# Fitting an antibody to the pyocin-S1 immunity protein

How does a binder cover greasy side chains without stranding the charged ones beside them? That is the problem posed by the pyocin-S1 immunity protein of Pseudomonas aeruginosa, at a site where helices and loops mix aromatic, aliphatic and charged residues.

Target sequence: MKSKISEYTEKEFLEFVEDIYTNNKKKFPTEESHIQAVLEFKKLTEHPSGSDLLYYPNENREDSPAGVVKEVKEWRASKGLPGFKAG

Starting antibody Fv: VH: QVQLVQSGAEVKKPGASVKVSCKGSGYFSDDERIHWVRQAPGQRLEWIGEIRLGNGTTRYNQKFKGRVTLTVDISASTAYMELSSLRSEDTAVYYCARSYNFRLRFSIWGQGTLVTVSS VL: DVVMTQSPLSLPVTPGEPASISCRSSQSLVRKRGFHQLNWYLQKPGQSPQLLIYGVTRRKSGVPDRFSGSGSGTDFTLKISRVEAEDVGVYYCMQTLRRHPTFGQGTKVEIK

In silico complex, binder last:
């Protein structure tokens, strides 16, 4: 089980965010499983905005899974935190 | 299971301030938010702002710029809304509402507090 | 601000008959399917609003299955398959896009 964002490629993380955004029922068959996925997103990103990245994007970036991943990537780089796995 | 109980009705003059309390029956988790919504007579519901209970972070509807302050007393399980420089158009029922976790679903509402502003 | 427009504003119904309420937003509420930012509330006479439907189609626990929501983009509908006396009140749609919820004008449902 992946426990750190550096264990994800950018593509893998984008797919995870897309599944959350679309509420993929195969991945998240219950409301509780979808909530747990959002909590996992908060834990993996460590971003101070937490779930707001998903639900309340800032006006200055794209309201999409790609926009979320870009913001996470850029914020973590600005803090010197590990980024996504190469690949 | 969780209830929100608001303070009683208030009558105020223009220019005054009002502070409405919203007491929860259970422990507030750090990721929950209390929202404030008002309804003037015959008007639609209007969102005023929110406060994040875990860290006190607030967001306000810019329409109320500089006149609204949201606070929370965690130890008393009570949120407060203070609205200053009152005008007659601020006459409304003011509701607090709790969103479950990080989603804006207002699933639990206080009973409402009538604030009347008249000269 | 996202403007929410409901129609009709007044909806007299005969008990047992269906009712349909329209809600239109001034901009799309859909960001990648699954993140629908539209909820429905009922405010019964003398009461606080109560949540009926969230995420366009999802009933809150305890809400009867005669209530259903549908729609996408800018156009949304709440349907009551068989109106009962307890369903009277004002129905509001609410959007949550851009961290600033806004409500429709309300649709008053009453027994004729």
């Amino acid at each position: 089980m992946k426990s750190k964002i550096s264990e994800y490629t950018e593509k893998e993380f984008l797919e995870f965010v897309e599944d959350i955004y679309t509420n993929n029922k195969k991945k998240f068959p219950t409301e509780e499983s979808h909530i747990q996925a959002v909590l996992e997103f908060k834990k993996l990103t460590e971003h101070p905005s937490g779930s707001d990245l998903l639900y309340y994007p800032n006006e200055n970036r794209e309201d999409s899974p790609a926009g979320v991943v870009k913001e996470v990537k850029e914020w973590r780089a600005s803090k010197g935190l590990p980024g996504f796995k190469a690949g | 299971q969780v209830q929100l109980v608001q303070s009683g009705a208030e009558v105020k003059k223009p220019g005054a301030s009002v502070k409405v309390s919203c007491k929860g029956s259970g422990y507030f988790s750090d990721d929950e938010r209390i929202h404030w919504v008002r309804q003037a007579p015959g008007q639609r519901l209007e969102w005023i702002g929110e406060i994040r209970l875990g860290n006190g972070t607030t967001r306000y509807n810019q329409k109320f710029k500089g006149r609204v302050t949201l606070t929370v007393d965690i130890s008393a399980s009570t949120a407060y809304m203070e609205l200053s420089s009152l005008r007659s158009e601020d006459t409304a029922v003011y509701y607090c509402a709790r969103s479950y976790n990080f989603r804006l679903r207002f699933s639990i509402w206080g009973q409402g507090t009538l604030v009347t502003v008249s000269s | 601000d996202v403007v929410m427009t409901q129609s009709p504003l007044s909806l007299p119904v005969t008990p047992g008959e269906p009712a349909s309420i329209s809600c239109r937003s001034s901009q799309s509420l859909v960001r990648k399917r699954g993140f629908h930012q539209l909820n429905w509330y009922l405010q019964k006479p003398g009461q606080s609003p109560q949540l009926l439907i969230y995420g366009v189609t999802r009933r809150k626990s305890g809400v009867p299955d005669r209530f259903s929501g549908s729609g996408s983009g800018t156009d949304f509908t709440l349907k009551i398959s068989r109106v009962e006396a307890e369903d009277v009140g004002v129905y509001y749609c609410m959007q949550t896009l851009r961290r600033h919820p806004t409500f429709g004008q309300g649709t008053k449902v009453e027994i004729k």

Every structure and outcome here is a prediction, with no measured affinity behind it. A script chooses the swaps, and each variant is built on and compared with the baseline, the best design so far. Antibody residues are marked heavy or light and numbered sequentially along each chain.

1. Q: What happens with proline in place of heavy Leu104, asparagine in place of light Arg31 and serine in place of light Gly34? A: The variant scores below the baseline. Neither design has a reliable placement on the target, so contacts cannot explain why.

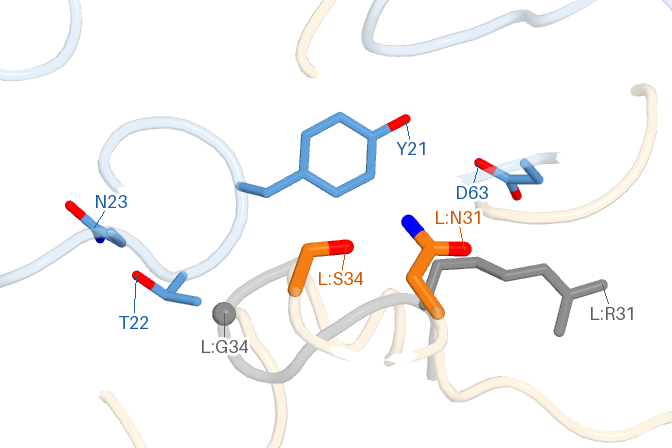
Light Arg31 to asparagine and Gly34 to serine near target Tyr21, Thr22, Asn23 and Asp63, with old side chains gray, new ones orange and target residues blue. In every panel, a dashed line is a polar contact in that particular model; the text goes by what most predictions agree on, which may be fewer bonds.

2. Q: What about tyrosine in place of light Arg33 and leucine in place of light Arg58? A: The result is about level with the baseline. Two positive charges are gone, but where the antibody sits remains uncertain, and neither swap is kept.

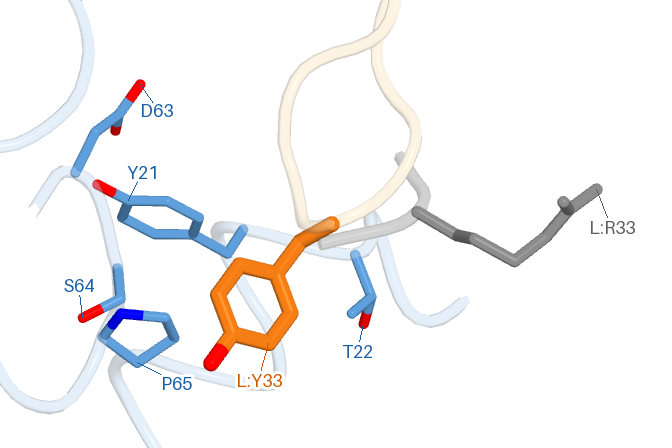
Light Arg33 to tyrosine, near target Tyr21, Thr22 and Asp63.

3. Q: How does asparagine in place of light Arg31 fare alone? A: It is less likely to bind, by the model. The long, positive side chain seems useful in this first light-chain loop, though there is no trustworthy pose to show how.

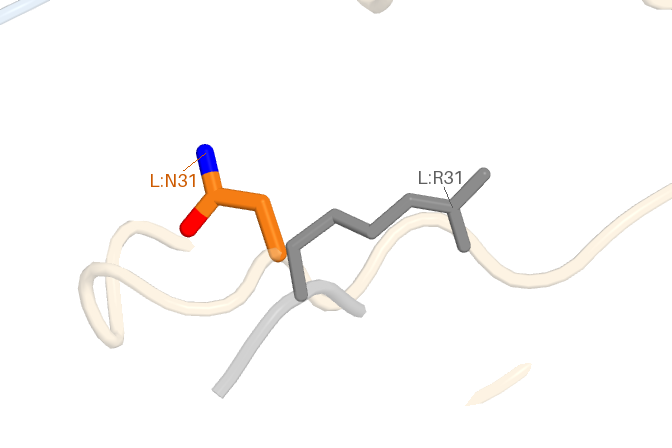
Light Arg31 to asparagine, with the old binder laid onto the new pose.

4. Q: What does methionine in place of heavy Arg105 do? A: It scores much like the baseline, so arginine stays. The swap removes a charge from the third heavy-chain loop, but the complex is too uncertain to interpret with either residue.

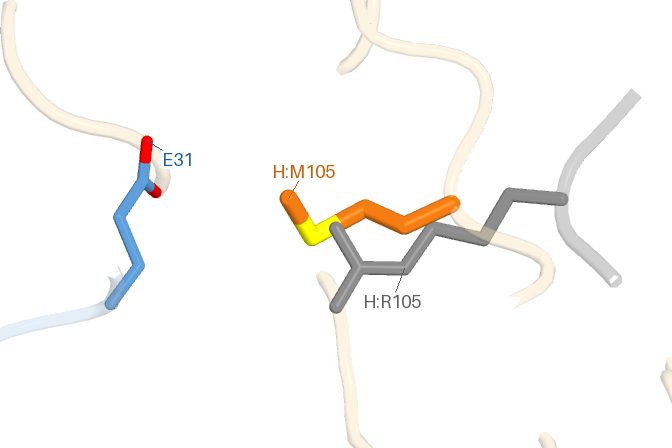
Heavy Arg105 to methionine, near target Glu31.

5. Q: And serine in place of heavy Phe102, in the same loop? A: The model finds binding about as likely as before. A definite pose does appear, with serine hydrogen-bonding to target Ser51 and Asp52 and resting against Tyr55 and Tyr56. Those plausible contacts bring no overall gain, and the swap is dropped.

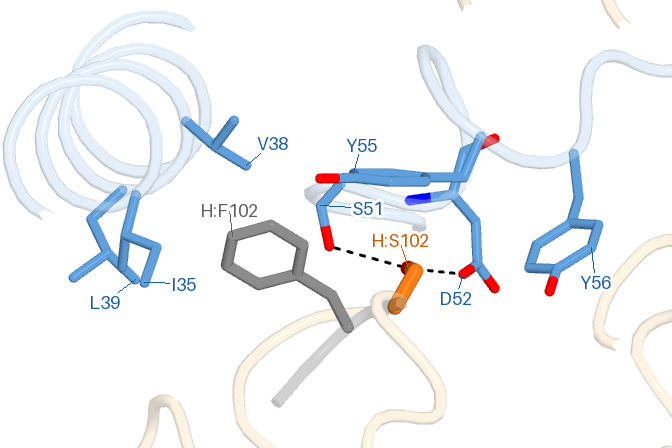
Heavy Phe102 to serine, near target Ser51, Asp52, Tyr55 and Tyr56.

6. Q: What comes of leucine in place of light Gly34? A: The variant roughly ties the baseline and is set aside. It too settles into a pose, with leucine lying against target Tyr21 and a hydrogen bond joining their backbones.

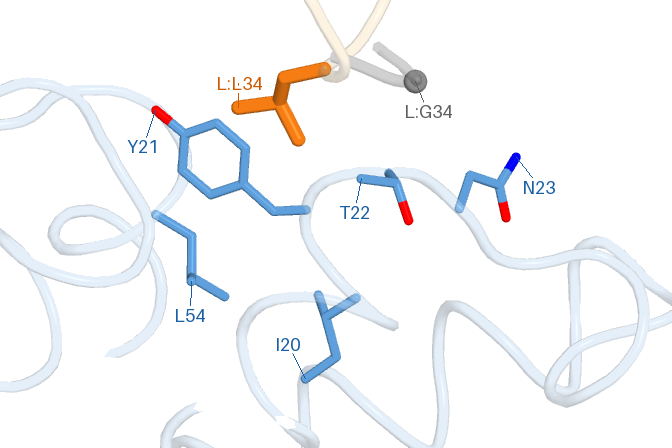
Light Gly34 to leucine, near target Tyr21, Thr22 and Leu54.

7. Q: How about isoleucine in place of light Arg33 and leucine in place of light Phe35? A: This pair scores above the baseline and is carried forward. Where there was no dependable pose, isoleucine now nestles against target Tyr21, Leu54 and Tyr55, while leucine just grazes Tyr55. A branched hydrocarbon plausibly suits that greasy patch better than arginine does, although the two swaps share the credit.

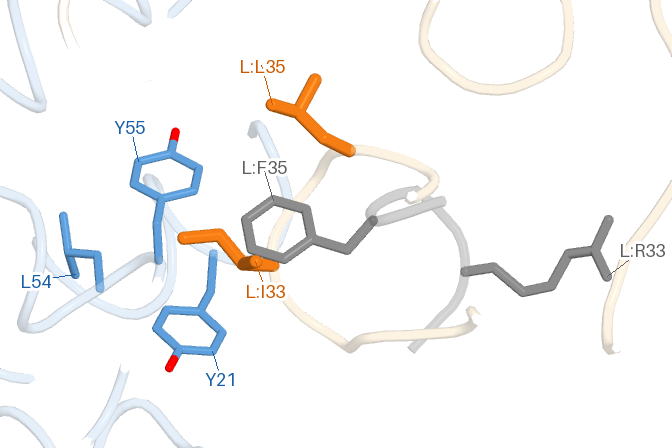
Light Arg33 to isoleucine and Phe35 to leucine near target Tyr21, Leu54 and Tyr55, with the old binder laid onto the new pose.

8. Q: What follows from glutamate in place of heavy Gly54, tyrosine in place of heavy Arg103 and proline in place of light Lys32? A: Binding is more likely, by the model, and all three join the baseline. Glutamate forms a salt bridge with target Lys42, where glycine had no steady partner. Tyrosine trades arginine's salt bridge to target Glu31 and hydrogen bond to His34 for packing against Ile35 and Tyr55, while light Arg58 takes over the Glu31 pairing. Proline keeps lysine's contact with target Tyr21 and adds Asp63. The gain belongs to the trio, and comes despite heavy Glu50 now lying near the like charge of target Asp52.

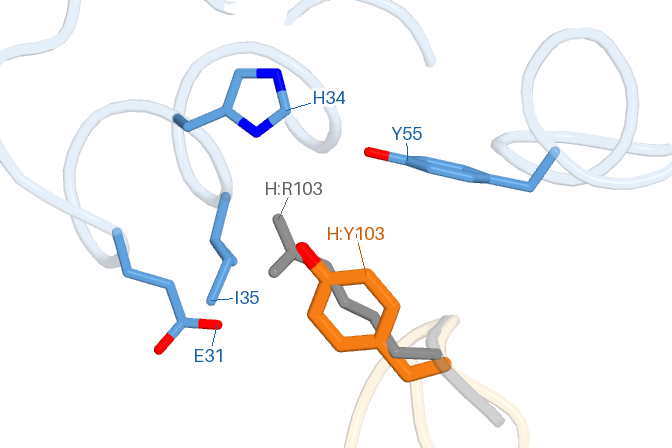
Heavy Arg103 to tyrosine, near target Glu31, His34, Ile35 and Tyr55.

9. Q: What about arginine in place of heavy Tyr103, asparagine in place of light Arg58 and aspartate in place of light Arg99? A: Together they score below the baseline. Heavy Arg103 regains its salt bridge to target Glu31 but gives up tyrosine's packing, and light Asn58 loses the bridge its arginine made. Light Asp99 only brushes target Tyr56, which arginine lay against. Lost packing may be the cost, but no swap is isolated.

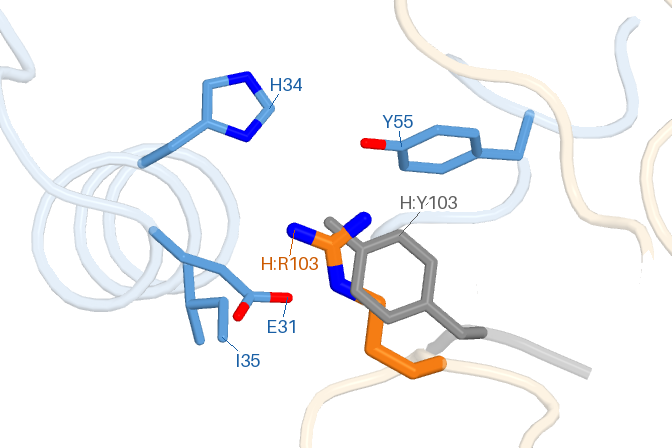
Heavy Tyr103 to arginine, near target Glu31, His34, Ile35 and Tyr55.

10. Q: What happens with glutamate in place of heavy Asn101, asparagine in place of light Arg31 and glycine in place of light Arg99? A: The variant is far less likely to bind, by the model, and has no reliable pose. In the baseline, light Arg31 hydrogen-bonds to the backbone of target Leu54 and Tyr55 and pairs with Asp63. Light Arg99 leans on target Tyr56, and heavy Asn101 skims Ile35. Asparagine lacks arginine's reach and charge, so losing light Arg31 probably contributes, in keeping with variant 3.

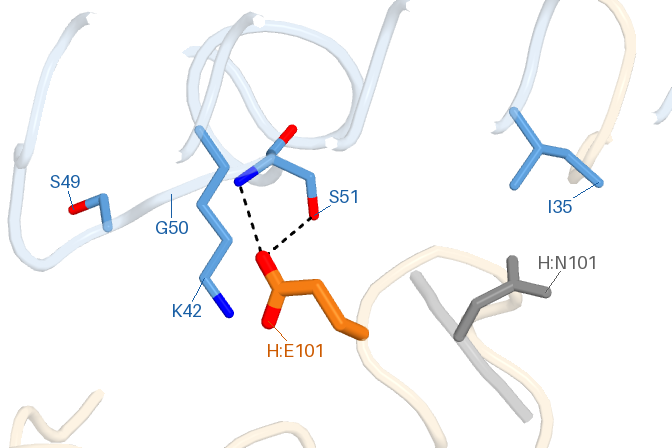
Heavy Asn101 to glutamate, near target Ile35, Lys42 and Ser51.

11. Q: What does alanine in place of light Gly34 do? A: It scores above the baseline and is kept. Glycine made no lasting contact, whereas alanine touches target Thr22 and forms a backbone hydrogen bond with Tyr21. Elsewhere, heavy Arg59 and Phe102 gain contacts with target Tyr56, while heavy Tyr103 leaves Tyr55. Leucine made the same backbone bond in variant 6 without a gain, so alanine's small size or the since-altered loop may make the difference.

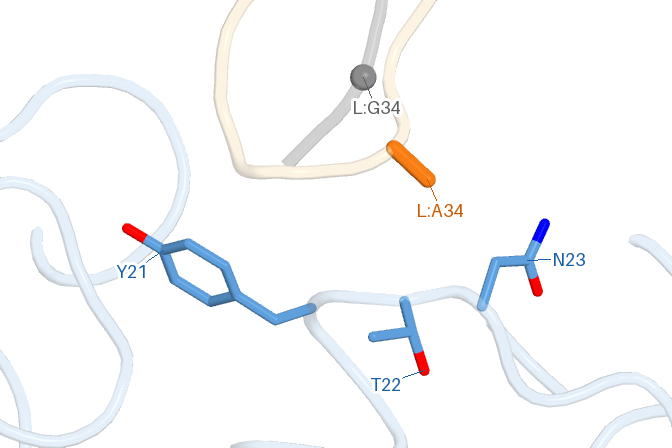
Light Gly34 to alanine, near target Tyr21, Thr22 and Asn23.

12. Q: How does valine in place of heavy Phe102 fare? A: Predicted binding hardly changes, and phenylalanine stays. Valine still meets target Ile35, Val38 and Tyr55, but loses the contact with Ser51 and the backbone hydrogen bond to Tyr56. Heavy Asn101 picks up target Ser51, which may compensate.

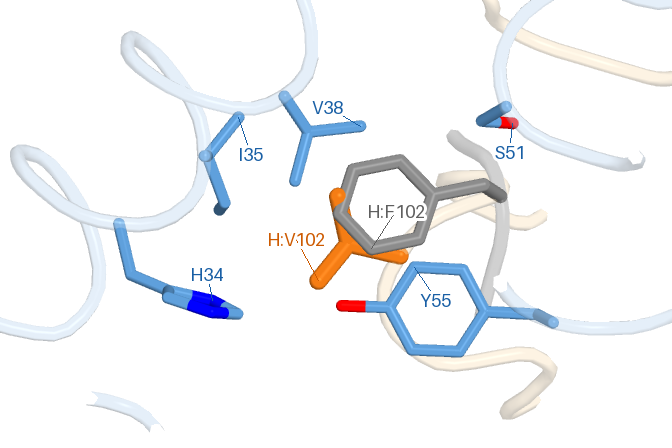
Heavy Phe102 to valine, near target Ile35, Val38, Ser51 and Tyr55.

13. Q: And serine in place of light Leu97? A: By the model, this variant is more likely to bind, and it becomes the baseline. Neither residue steadily touches the target. Next door, the backbone of light Thr96 gains a hydrogen bond to target Tyr56, while light Arg31 loses its bond to Leu54. The third light-chain loop may have shifted, but direct contacts do not explain the gain.

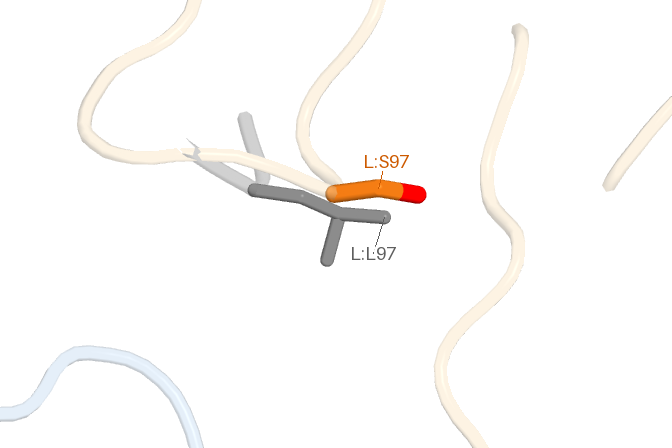
Light Leu97 to serine, with no target residue close enough to draw.

14. Q: What comes of isoleucine in place of heavy Arg52 and arginine in place of light Gln37? A: The pair scores below the baseline. Heavy Arg52, though close to positive target Lys42, made a salt bridge with Asp52 and a hydrogen bond to the Ser49 backbone; isoleucine merely rests on Ser49. Light Arg37 reaches target Tyr55 and Tyr56, where glutamine had no steady contact. The lost bridge is a plausible cost, but either swap could be responsible.

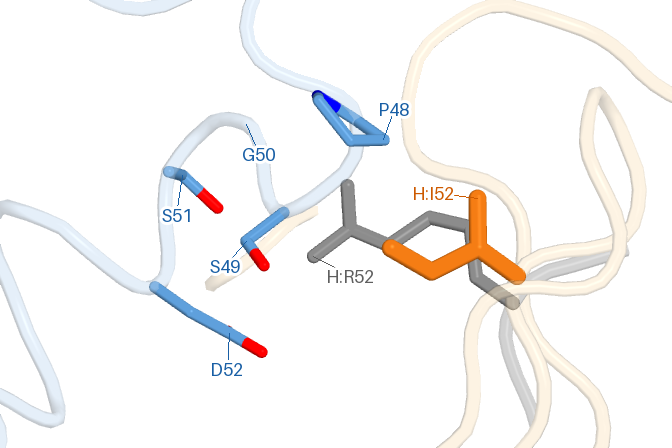
Heavy Arg52 to isoleucine, near target Pro48, Ser49 and Asp52.

15. Q: How about tyrosine in place of heavy Glu32 and serine in place of light Leu35? A: This variant scores far below the baseline. Heavy position 32 has no steady target contact either way, though its neighbours Asp31 and Arg33 lose hydrogen bonds to target Ser51. Light Leu35 by now sits against target Tyr55 and Tyr56, and serine holds neither. Removing that hydrophobic contact is a likely cause, but the heavy swap may contribute.

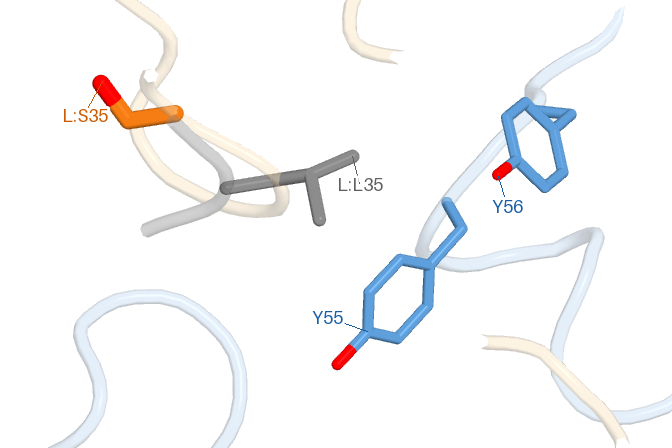
Light Leu35 to serine, near target Tyr55 and Tyr56.

16. Q: What does arginine in place of light Gln37 do alone? A: Binding becomes less likely, by the model. Unlike glutamine, arginine lies against target Tyr55 and hydrogen-bonds to Tyr56. However, heavy Phe102 loses its bond to target Tyr56, and heavy Thr57 its bond to the Pro48 backbone. The new contacts seem to displace more useful ones, so this swap may also explain some of the loss in variant 14.

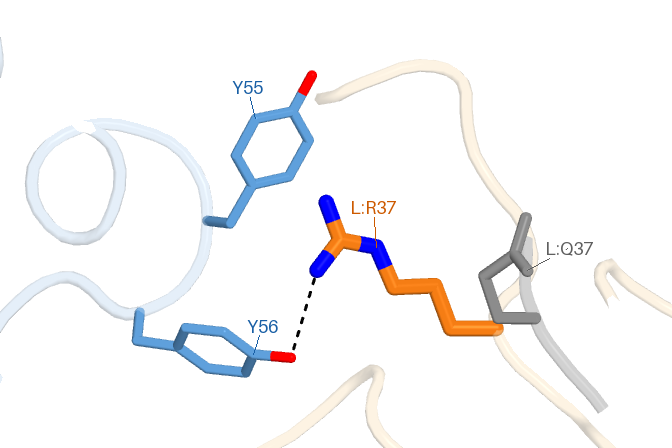
Light Gln37 to arginine, near target Tyr55 and Tyr56.

17. Q: What happens with arginine in place of heavy Ser99, valine in place of heavy Phe102 and arginine in place of light Gln37? A: The variant scores about even with the baseline and is not kept. Both arginines make new contacts, the heavy one hydrogen-bonding to target Ser51 and the light one touching Tyr55. Valine retains only Tyr55 of phenylalanine's partners. Heavy Asp31 gains a salt bridge to target Lys42, while heavy Asn55 and Thr57 let go of Pro48. The two heavy swaps together appear to offset the cost of light Arg37.

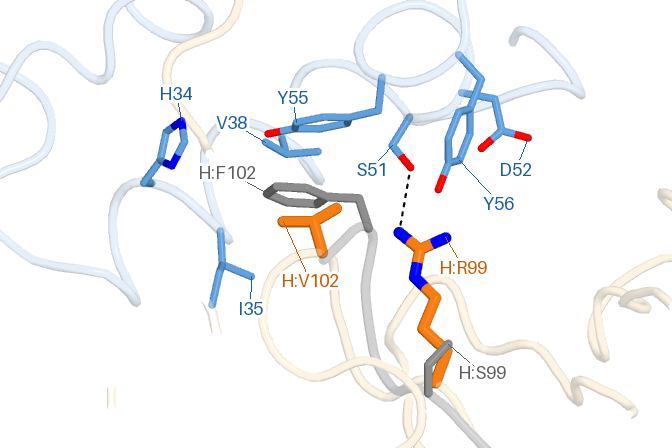
Heavy Phe102 to valine and Ser99 to arginine, near target Ile35, Val38, Ser51 and Tyr55.

The best design is variant 13, which carries heavy Glu54 and Tyr103 with light Pro32, Ile33, Ala34, Leu35 and Ser97. It scores far above the start, and its predicted interface is moderately confident.

Final sequence: VH: QVQLVQSGAEVKKPGASVKVSCKGSGYFSDDERIHWVRQAPGQRLEWIGEIRLENGTTRYNQKFKGRVTLTVDISASTAYMELSSLRSEDTAVYYCARSYNFYLRFSIWGQGTLVTVSS VL: DVVMTQSPLSLPVTPGEPASISCRSSQSLVRPIALHQLNWYLQKPGQSPQLLIYGVTRRKSGVPDRFSGSGSGTDFTLKISRVEAEDVGVYYCMQTSRRHPTFGQGTKVEIK

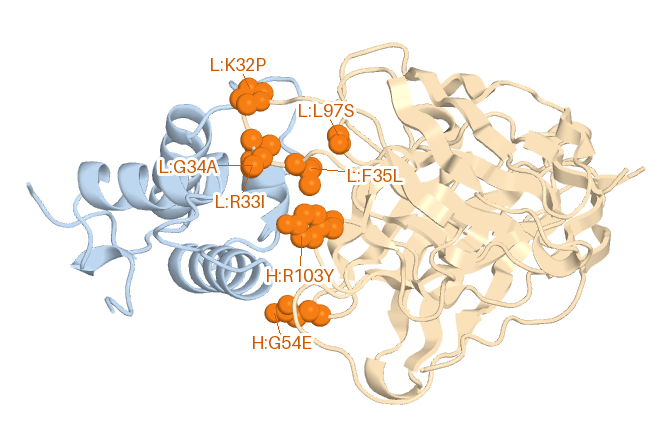
The whole final complex, with the target pale blue, the binder pale orange and side chains that differ from the start as orange spheres.

The predictions favor hydrophobic cover for the target's tyrosines. Light Ile33 and Leu35 supply it across target Tyr21, Leu54, Tyr55 and Tyr56, with small light Ala34 fitting against Thr22. Heavy Phe102 and Tyr103 extend the cover toward target Ile35 and Val38, although valine serves about as well at heavy 102. Just off the interface, serine is preferred to leucine at light 97.

Around that core, the model favors complementary charges. Light Arg31, paired with target Asp63, has the most direct support. The best design also sets heavy Arg33 and Arg52 against target Asp52, heavy Glu54 against Lys42, heavy Arg105 against Glu31 and light Arg99 against Glu59, though none of these pairings is shown to help on its own.

The predictions argue against asparagine at light 31, a lone swap to arginine at light 37 and, less certainly, a small polar residue at light 35. They favor a new contact only when it is worth more than whatever it displaces.